Substitutions in a nanobody designed against mycothiol acetyltransferase

Target, mycothiol acetyltransferase from Planctomycetes bacterium Pla163: MIRRLVPSDAEAFATLRSASLADVPDAFAASPATDRFTNTDAVRELLDPAAPAPVLGAFRGDELVGAAGLFVPHHAKMEHKAVVWGTYVMPAARGSGLGEALMRALVDAARAMPGIDWVALDVSVTAAAAHRLYERIGFSSWGLEPDGLRVAGRSIDVHHMGLRL

Starting nanobody, numbered sequentially along the chain: QVQLQESGGGLVQAGGSLRLSCAASGTFFGIYAMGWYRQAPGKERELVAGINSYGSTKYADSVKGRFTISRDNAKNTVYLQMNSLKPEDTAVYYCAVVLAPLSSLGGFEDYWGQGTQVTVSS

Backbone model:
């Protein structure tokens, strides 16, 4: 069950965001202590129906078990791009096809956004399953950034991927 | 990193107007939101007005109808037009921005200006 999140989902999303940053620190540059969207009030604003870029949720019954969002750089020369952010599926929900369904729905949402021709994302090399999923959806790696993250003193490379719409 | 240049503060008589501006410069992928907070001596910092990247605004109840926030995306600049100023508007006003992450693996984080003093005399 994939749907656009609304302001009443803000607490569930903030909780999921906090859990994701704690669960897979090697997969994110963000930290729970400083990330804006671990705060419910900030998330309520993010999920405003007037926002042009959605956040999508994956649900099992009434439980939010995964999410992924889009944002558009505000620079005039970059208005054709949407960037994936915050992709996460809880471990108990993995292997059920929800991650693929979520990401396919997110790409479809980008297609519906006026003027968007390109979808971009980054993925840590430690997230090999996510990388394979993105390739199945049609993303192609255009670069490997050496030393893209430092987590607990370990260097982690990062793939840069894109999908032309 | 991002640098925030605030201007427009000063001393004004009650009933007067001021316009604050704050320009963001440096290296960043994009600005998700910009806004103004204020802090009077002995009080907590409070939101005055905010504006996000698609133009939606919010205001503290105490300033609605008197203050107007706007942004110039080409200049990465946010403005606060403050009309009908009252002595209780006296505070240090801080520009704040929320940056979009440089990487899709990053987070949206707040950055703050140094503050500009606004003093409204009776």
């Amino acid at each position: 069950m994939i749907r656009r999140l609304v302001p009443s989902d803000a607490e569930a999303f903030a909780t999921l965001r906090s859990a994701s940053l704690a669960d897979v620190p090697d997969a994110f540059a963000a930290s729970p202590a400083t990330d804006r969207f671990t705060n419910t009030d900030a998330v309520r604003e993010l999920l405003d129906p007037a926002a042009p870029a959605p956040v999508l949720g994956a649900f099992r019954g009434d439980e939010l078990v995964g999410a992924a969002g889009l944002f558009v750089p505000h620079h005039a020369k970059m208005e054709h791009k949407a960037v994936v952010w915050g992709t996460y599926v809880m471990p108990a929900a993995r292997g059920s096809g929800l991650g693929e369904a979520l990401m396919r729905a997110l790409v479809d949402a980008a297609r519906a956004m006026p003027g968007i021709d390109w979808v971009a994302l980054d993925v840590s090399v430690t997230a090999a399953a996510a990388h394979r999923l993105y390739e199945r959806i049609g993303f192609s790696s255009w670069g490997l950034e050496p030393d893209g993250l430092r987590v607990a003193g370990r260097s982690i490379d990062v793939h840069h991927m894109g999908l032309r719409l | 990193q991002v640098q925030l240049q605030e201007s427009g503060g000063g001393l004004v008589q009650a009933g007067g107007s001021l316009r604050l501006s704050c320009a963001a410069s440096g290296t960043f992928f994009g600005i998700y939101a910009m806004g103004w907070y204020r802090q009077a001596p002995g009080k907590e910092r409070e939101l005055v007005a905010g504006i996000n990247s698609y133009g939606s605004t919010k205001y503290a109840d105490s300033v609605k109808g008197r203050f107007t926030i706007s942004r110039d995306n080409a200049k990465n600049t946010v403005y606060l037009q403050m009309n009908s100023l009252k002595p209780e508007d006296t505070a240090v006003y801080y520009c704040a921005v929320v940056l979009a992450p440089l990487s899709s693996l990053g987070g949206f984080e707040d950055y703050w200006g140094q503050g500009t003093q606004v003093t409204v005399s009776s």

All structures and binding effects described here were predicted by computation, and none was measured in an experiment.

1. The first mutant combined Y32F in CDR1 with L105R and D110E in CDR3. Y32 had rested against target F37, and D110 had formed a salt bridge with target R36. L105 had packed against target F28, D122 and V158, its backbone hydrogen-bonded to those of target A29 and A30. Predicted affinity was much lower than for the starting design. The mutant could not be placed reliably on the target. Arginine may have suited the leucine's partly nonpolar site poorly, but this mutant could not separate the three effects.

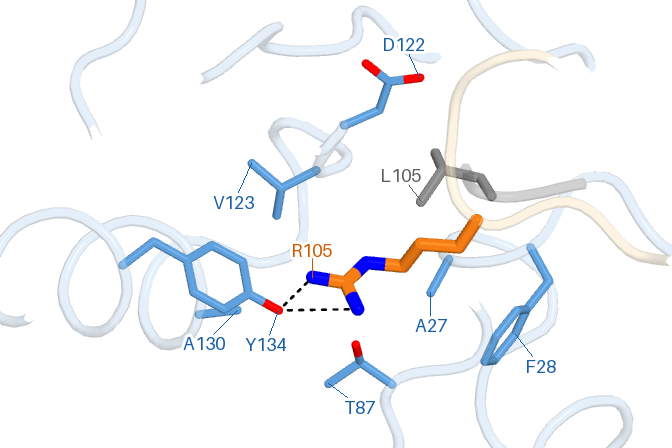
L105R, with the old side chain in gray, the new one in orange, and target residues including F28, D122 and V123 in blue. Dashes in these pictures mark polar contacts in a single prediction; some don't hold up in repeat predictions, and the text doesn't count them.

2. Y32K put a flexible, positively charged side chain in place of the CDR1 ring that lay against target F37. The substitution was predicted to diminish binding relative to the starting design. The lysine only grazed target F37 and L46. Elsewhere, binder Y54 lost its packing with target A51, while binder S104 gained contact with target L121. A thin lysine chain probably could not replace the broad surface that tyrosine offered to the target's phenylalanine.

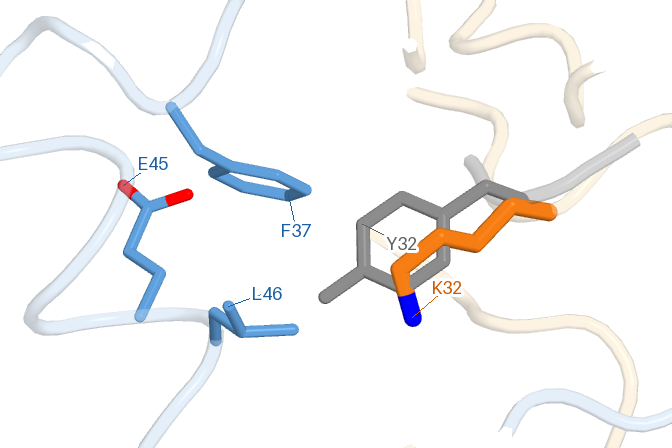
Y32K beside target F37, E45 and L46.

3. D110E, now made alone, lengthened the acidic CDR3 side chain that paired with target R36 by one methylene group. The result was a predicted loss. No dependable model of the complex emerged. Because the charge was unchanged, the reach and geometry of aspartate probably mattered to this salt bridge.

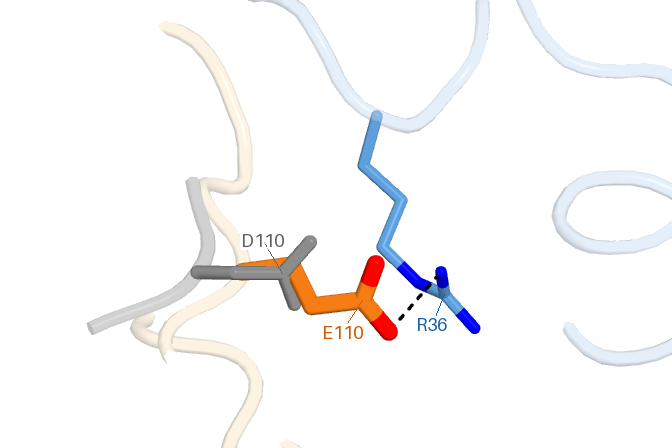
D110E and target R36.

4. F29L exchanged an aromatic ring for a smaller, branched side chain in CDR1, where F29 had nestled among target F71, P73, M78 and V83. This was predicted to diminish binding greatly, and the mutant's position on the target was uncertain. Leucine is also hydrophobic, so the patch seemed to need the size or flat face of a ring as well as a nonpolar partner.

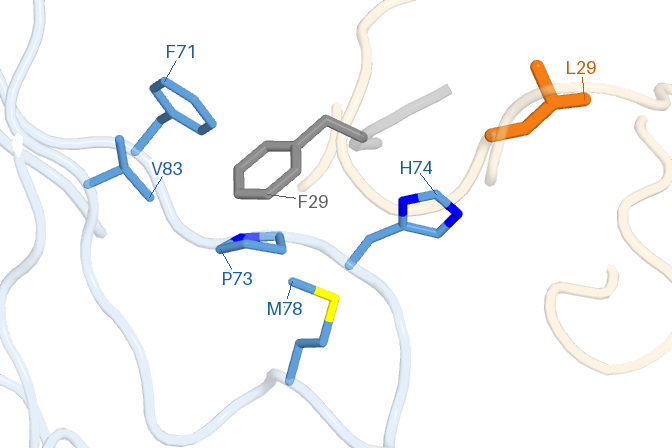
F29L, overlaid on the earlier design's pose, among target F71, P73, M78 and V83.

5. F108G removed the CDR3 side chain that packed against target F37, F71 and W85, at a position that also made a backbone-to-backbone hydrogen bond with target R36. A large predicted loss followed, with no trustworthy bound arrangement. Glycine presumably left the target's aromatic cluster uncovered, and it may also have loosened the loop.

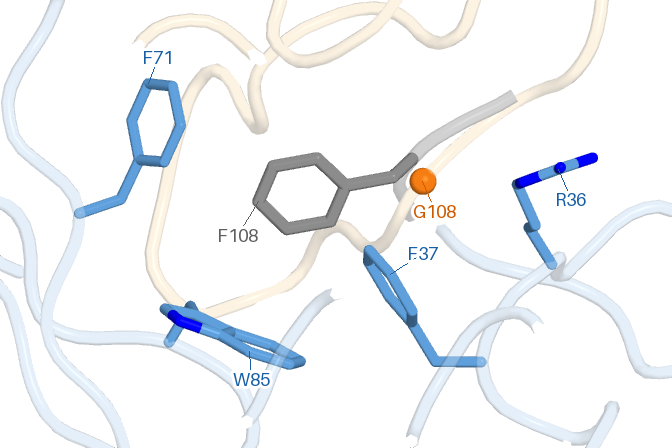
F108G with target R36, F37, F71 and W85.

6. G30S added a small polar side chain in CDR1, where the glycine had only brushed target H74 and H75. Predicted affinity fell far below that of the starting design, and the complex could not be modelled with confidence. Such faint contacts did not explain so large an effect. The loop may have needed a backbone conformation that glycine adopts more easily than other residues.

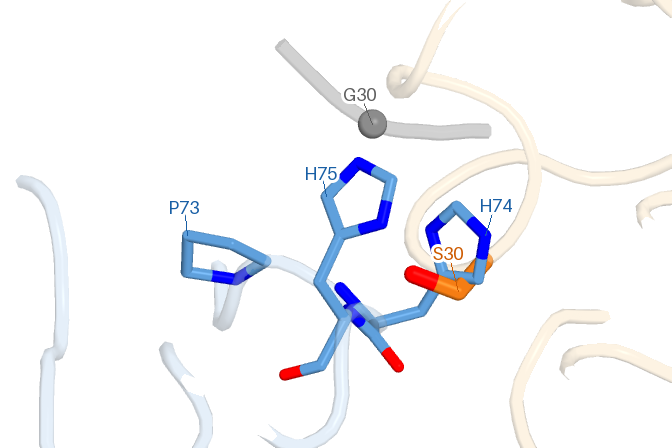
G30S, superimposed on the earlier design's pose, near target P73, H74 and H75.

7. S103R replaced a CDR3 serine, hydrogen-bonded to target D122, with a long cationic residue. Predicted affinity was lower. Although arginine can pair with aspartate, there was no reliable structure to show such a bridge. One possibility was that the serine sat too close to the target to leave room for arginine.

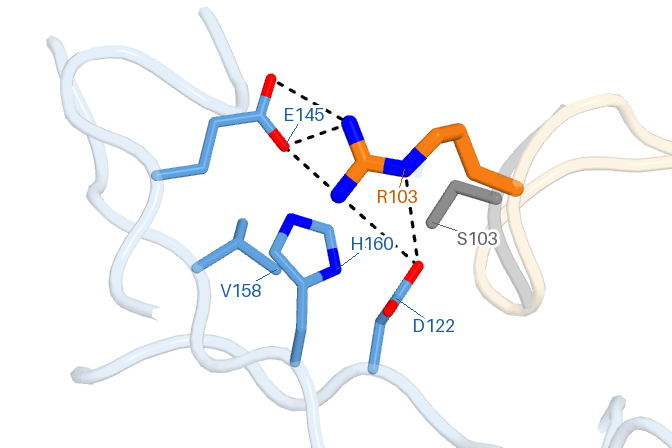
S103R near target D122, E145, V158 and H160.

8. F108I placed a branched aliphatic residue at the CDR3 position whose ring met target F37, F71 and W85. It was predicted to diminish binding sharply, and the binding mode was left unresolved. Together with F108G, this suggested that the cluster favored an aromatic partner, whose shape isoleucine could not reproduce.

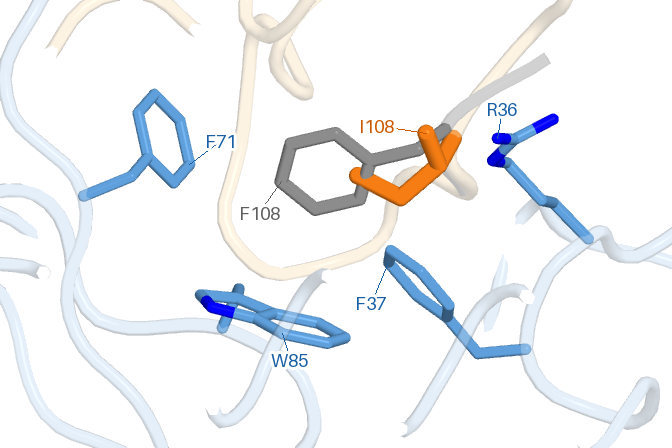
F108I with target R36, F37, F71 and W85.

9. L105Y introduced a ring and a hydroxyl where the CDR3 leucine had fitted against target F28, D122 and V158. The mutant showed a predicted loss, leaving the starting sequence as the best design so far. Its contacts could not be assigned reliably, but tyrosine may have been too long or rigid for a site where the binder's backbone also bonded to the target.

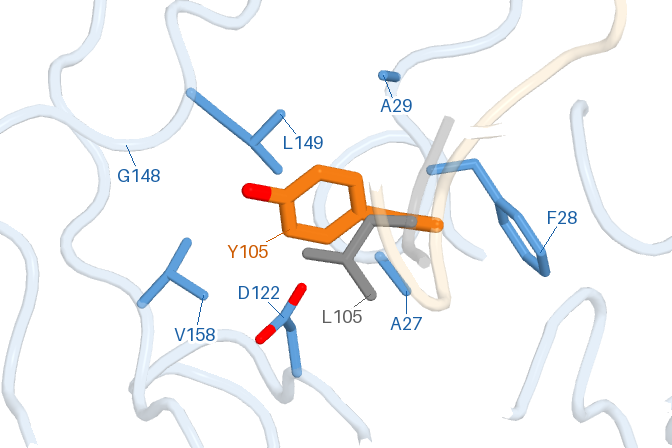
L105Y among target residues including F28, A29, D122 and V158.

10. N52L made a polar CDR2 position hydrophobic. The asparagine had had no lasting contact with the target. The substitution was predicted to boost binding and was carried forward in the best design so far. L52 packed against E45 on a target helix, and binder S104 gained contact with target L121. That second contact had also appeared with Y32K, so the likelier source of the gain was leucine covering the nonpolar stem of the glutamate.

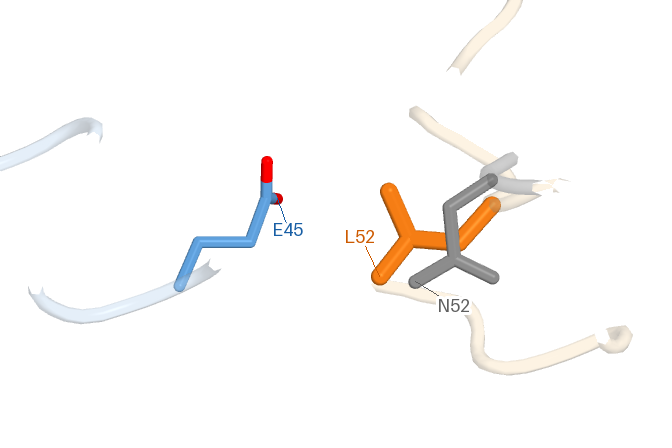
N52L next to target E45.

11. I31Q, L105S and E109H were made together on the N52L design. In CDR1, I31 had lightly touched target H74. In CDR3, L105 had packed against target F28, D122 and V158, and E109 had leaned on and hydrogen-bonded to target T34. The predicted loss was large, and no convincing placement was found. Removing the leucine's packing was a plausible cause, although none of these substitutions was tested alone.

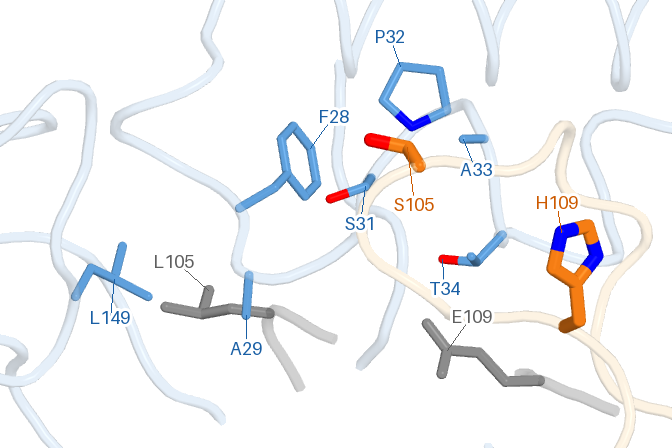
L105S and E109H, overlaid on the earlier design's pose, with target residues including F28, A29, T34 and L149.

12. F28S shortened the binder's own F28, a CDR1 residue whose backbone hydrogen-bonded to target H75. Predicted affinity was lower than for the N52L design. The serine kept no steady hold on the target, binder F29 lost its backbone bond to target H75, and binder Y54 lost contact with target A50. The ring may therefore have helped position the loop for its backbone bonds.

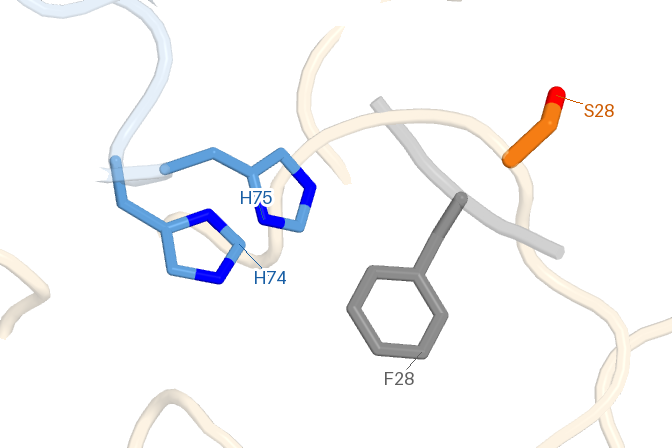
Binder F28S beside target H74 and H75.

13. This mutant combined F29Y in CDR1 with L52F and S56K in CDR2. F29 had packed against target F71, P73, M78 and V83 and made a backbone bond to target H75. L52 had lain against target E45, while S56 had had no consistent partner. The set gave a predicted gain over the N52L design, and all three substitutions were kept. Y29 packed against target F71 and M78, with its backbone now bonded to target H74, which binder F28 also contacted. F52 stayed on target E45, and K56 formed a salt bridge with target D48. The new charge pair was a reasonable explanation, but its contribution was not isolated.

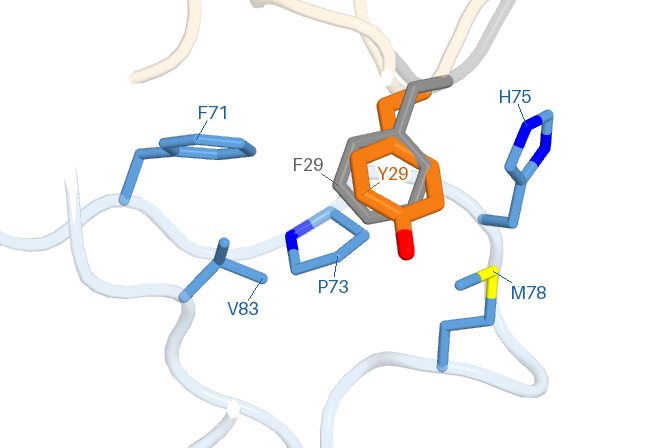
F29Y among target F71, P73, H75, M78 and V83.

14. V98D put a negative charge at the base of CDR3, where valine had packed against target R36. Compared with the best design so far, predicted affinity was far lower. The model gave no secure placement, despite the apparent charge match. Aspartate may have been costly to strip of water in a spot suited to valine, or may have repelled binder D110, which already paired with that arginine.

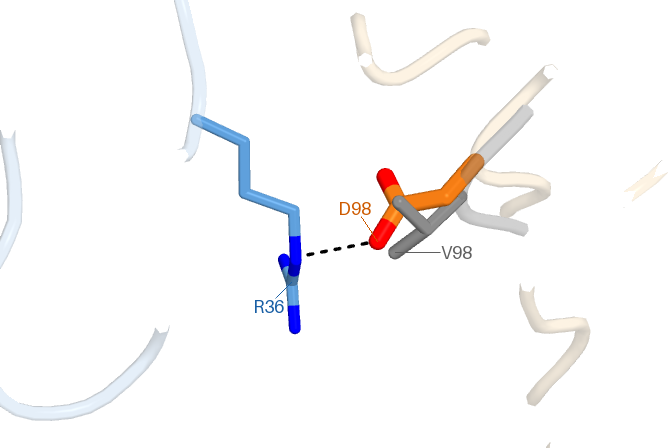
V98D and target R36.

15. A100L enlarged a small CDR3 side chain that touched target F71. It was predicted to boost binding and joined Y29, F52 and K56 in the best design so far. L100 reached both F71 and H74 of the target, while binder F28 gave up its packing with that histidine. Binder Y32 traded packing against target L46 for a hydrogen bond to its backbone. Binder S104 gained a bond to the backbone of target V84 and exchanged one bond to target D122 for packing. Leucine probably filled space that alanine had left open, though the other adjustments may have contributed.

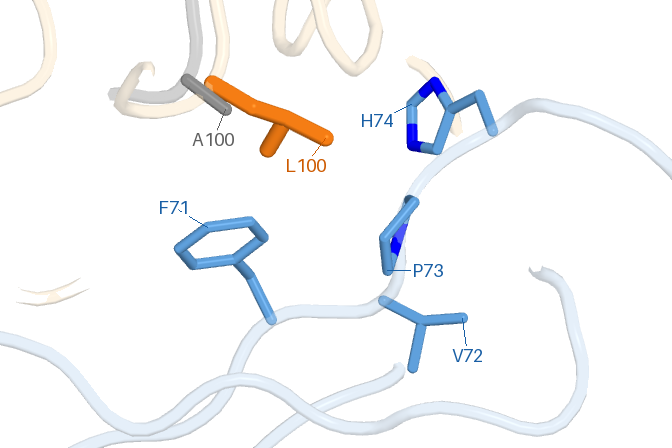
A100L beside target F71, V72, P73 and H74.

16. K56R swapped one positive residue for another in CDR2, where the lysine had packed against target D48 and formed a salt bridge with it. Predicted affinity was essentially unchanged, and lysine was retained. Arginine made the same bridge, suggesting that charge mattered more here than the exact shape of the side chain.

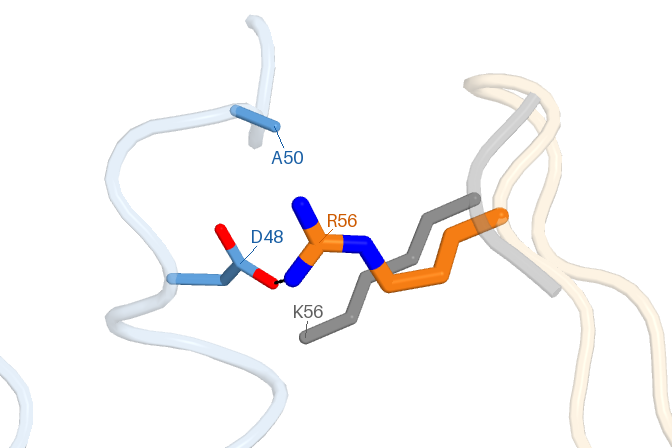
K56R near target D48 and A50.

17. S53Y placed a large ring at a CDR2 position that had only skimmed target H74. There was no clear predicted gain or loss, so serine stayed. Y53 packed against target P52 and H74, and binder Y32 regained packing with target L46. However, binder Y29 lost contact with target F71, and binder G106 lost its backbone bond to target R17. The added and lost contacts apparently offset each other.

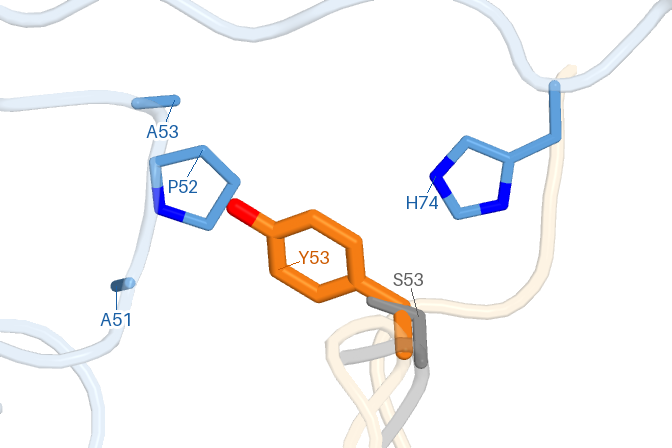
S53Y with target A51, P52, A53 and H74.

18. Y32T in CDR1 was combined with L100Y and G107A in CDR3. Y32 had packed against target F37 and bonded to the backbone of target L46, L100 had contacted target F71 and H74, and G107 had grazed target R17, A30 and D35. The combination was predicted to diminish binding greatly and was not kept. T32 had no stable target contact, whereas Y100 preserved the leucine's contacts and added a hydrogen bond to target H74, and A107 packed against target A30. The backbones of binder I31 and G106 lost their bonds to target H74 and R17, respectively, and binder S104 switched a bond from target V84 to D122. Loss of the ring at position 32 was a likely contributor, given Y32K, but the two enlargements could also have displaced the loops.

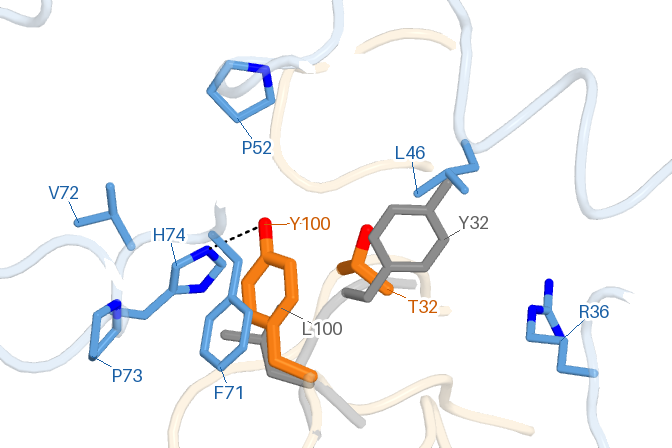
L100Y and Y32T with target residues including R36, L46, F71 and H74.

The best design overall was mutant 15, which carried F29Y, N52F, S56K and A100L relative to the start. Its predicted affinity was much higher than that of the starting design, and its interface was modelled with confidence.

Final sequence: QVQLQESGGGLVQAGGSLRLSCAASGTFYGIYAMGWYRQAPGKERELVAGIFSYGKTKYADSVKGRFTISRDNAKNTVYLQMNSLKPEDTAVYYCAVVLLPLSSLGGFEDYWGQGTQVTVSS

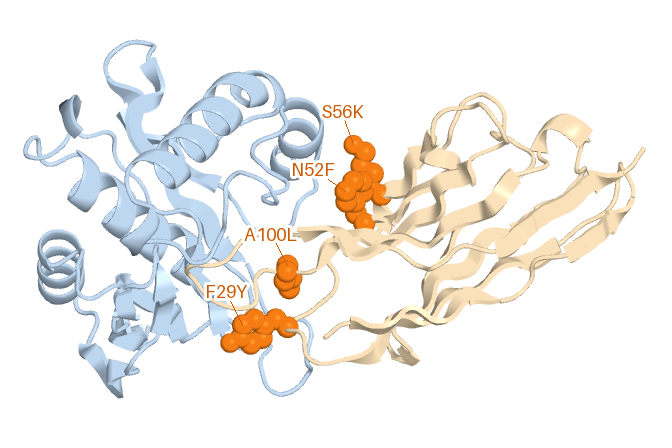
The whole final complex, with the target in pale blue, the binder in pale orange and the side chains that differ from the start as orange spheres.

Against this target, the predictions favored aromatic side chains at three binder positions: F108 against target F37 and W85, Y32 against target F37, and phenylalanine or tyrosine at 29 against target F71, P73 and M78. They favored aliphatic residues nearby, with V98 on target R36, L100 on target F71 and H74, and L105 on target F28, D122 and V158. A hydrophobic residue at 52, either leucine or phenylalanine, suited the side of target E45.

Among polar contacts, the predictions favored aspartate at 110 for target R36 and lysine or arginine at 56 for target D48. Binder K58 also paired with target E45, though it was never varied. Backbone hydrogen bonds tied CDR1 to target H74 and H75, and CDR3 to target R17, A29, A30, R36 and D122. Keeping binder F28, G30 and S103 was favored, possibly because they preserved those loop shapes. The predictions argued against replacing the key rings with nonaromatic residues, adding a charge at 98 or 103 merely because an opposite one lay close, and assuming that small changes such as G30S or D110E would be harmless.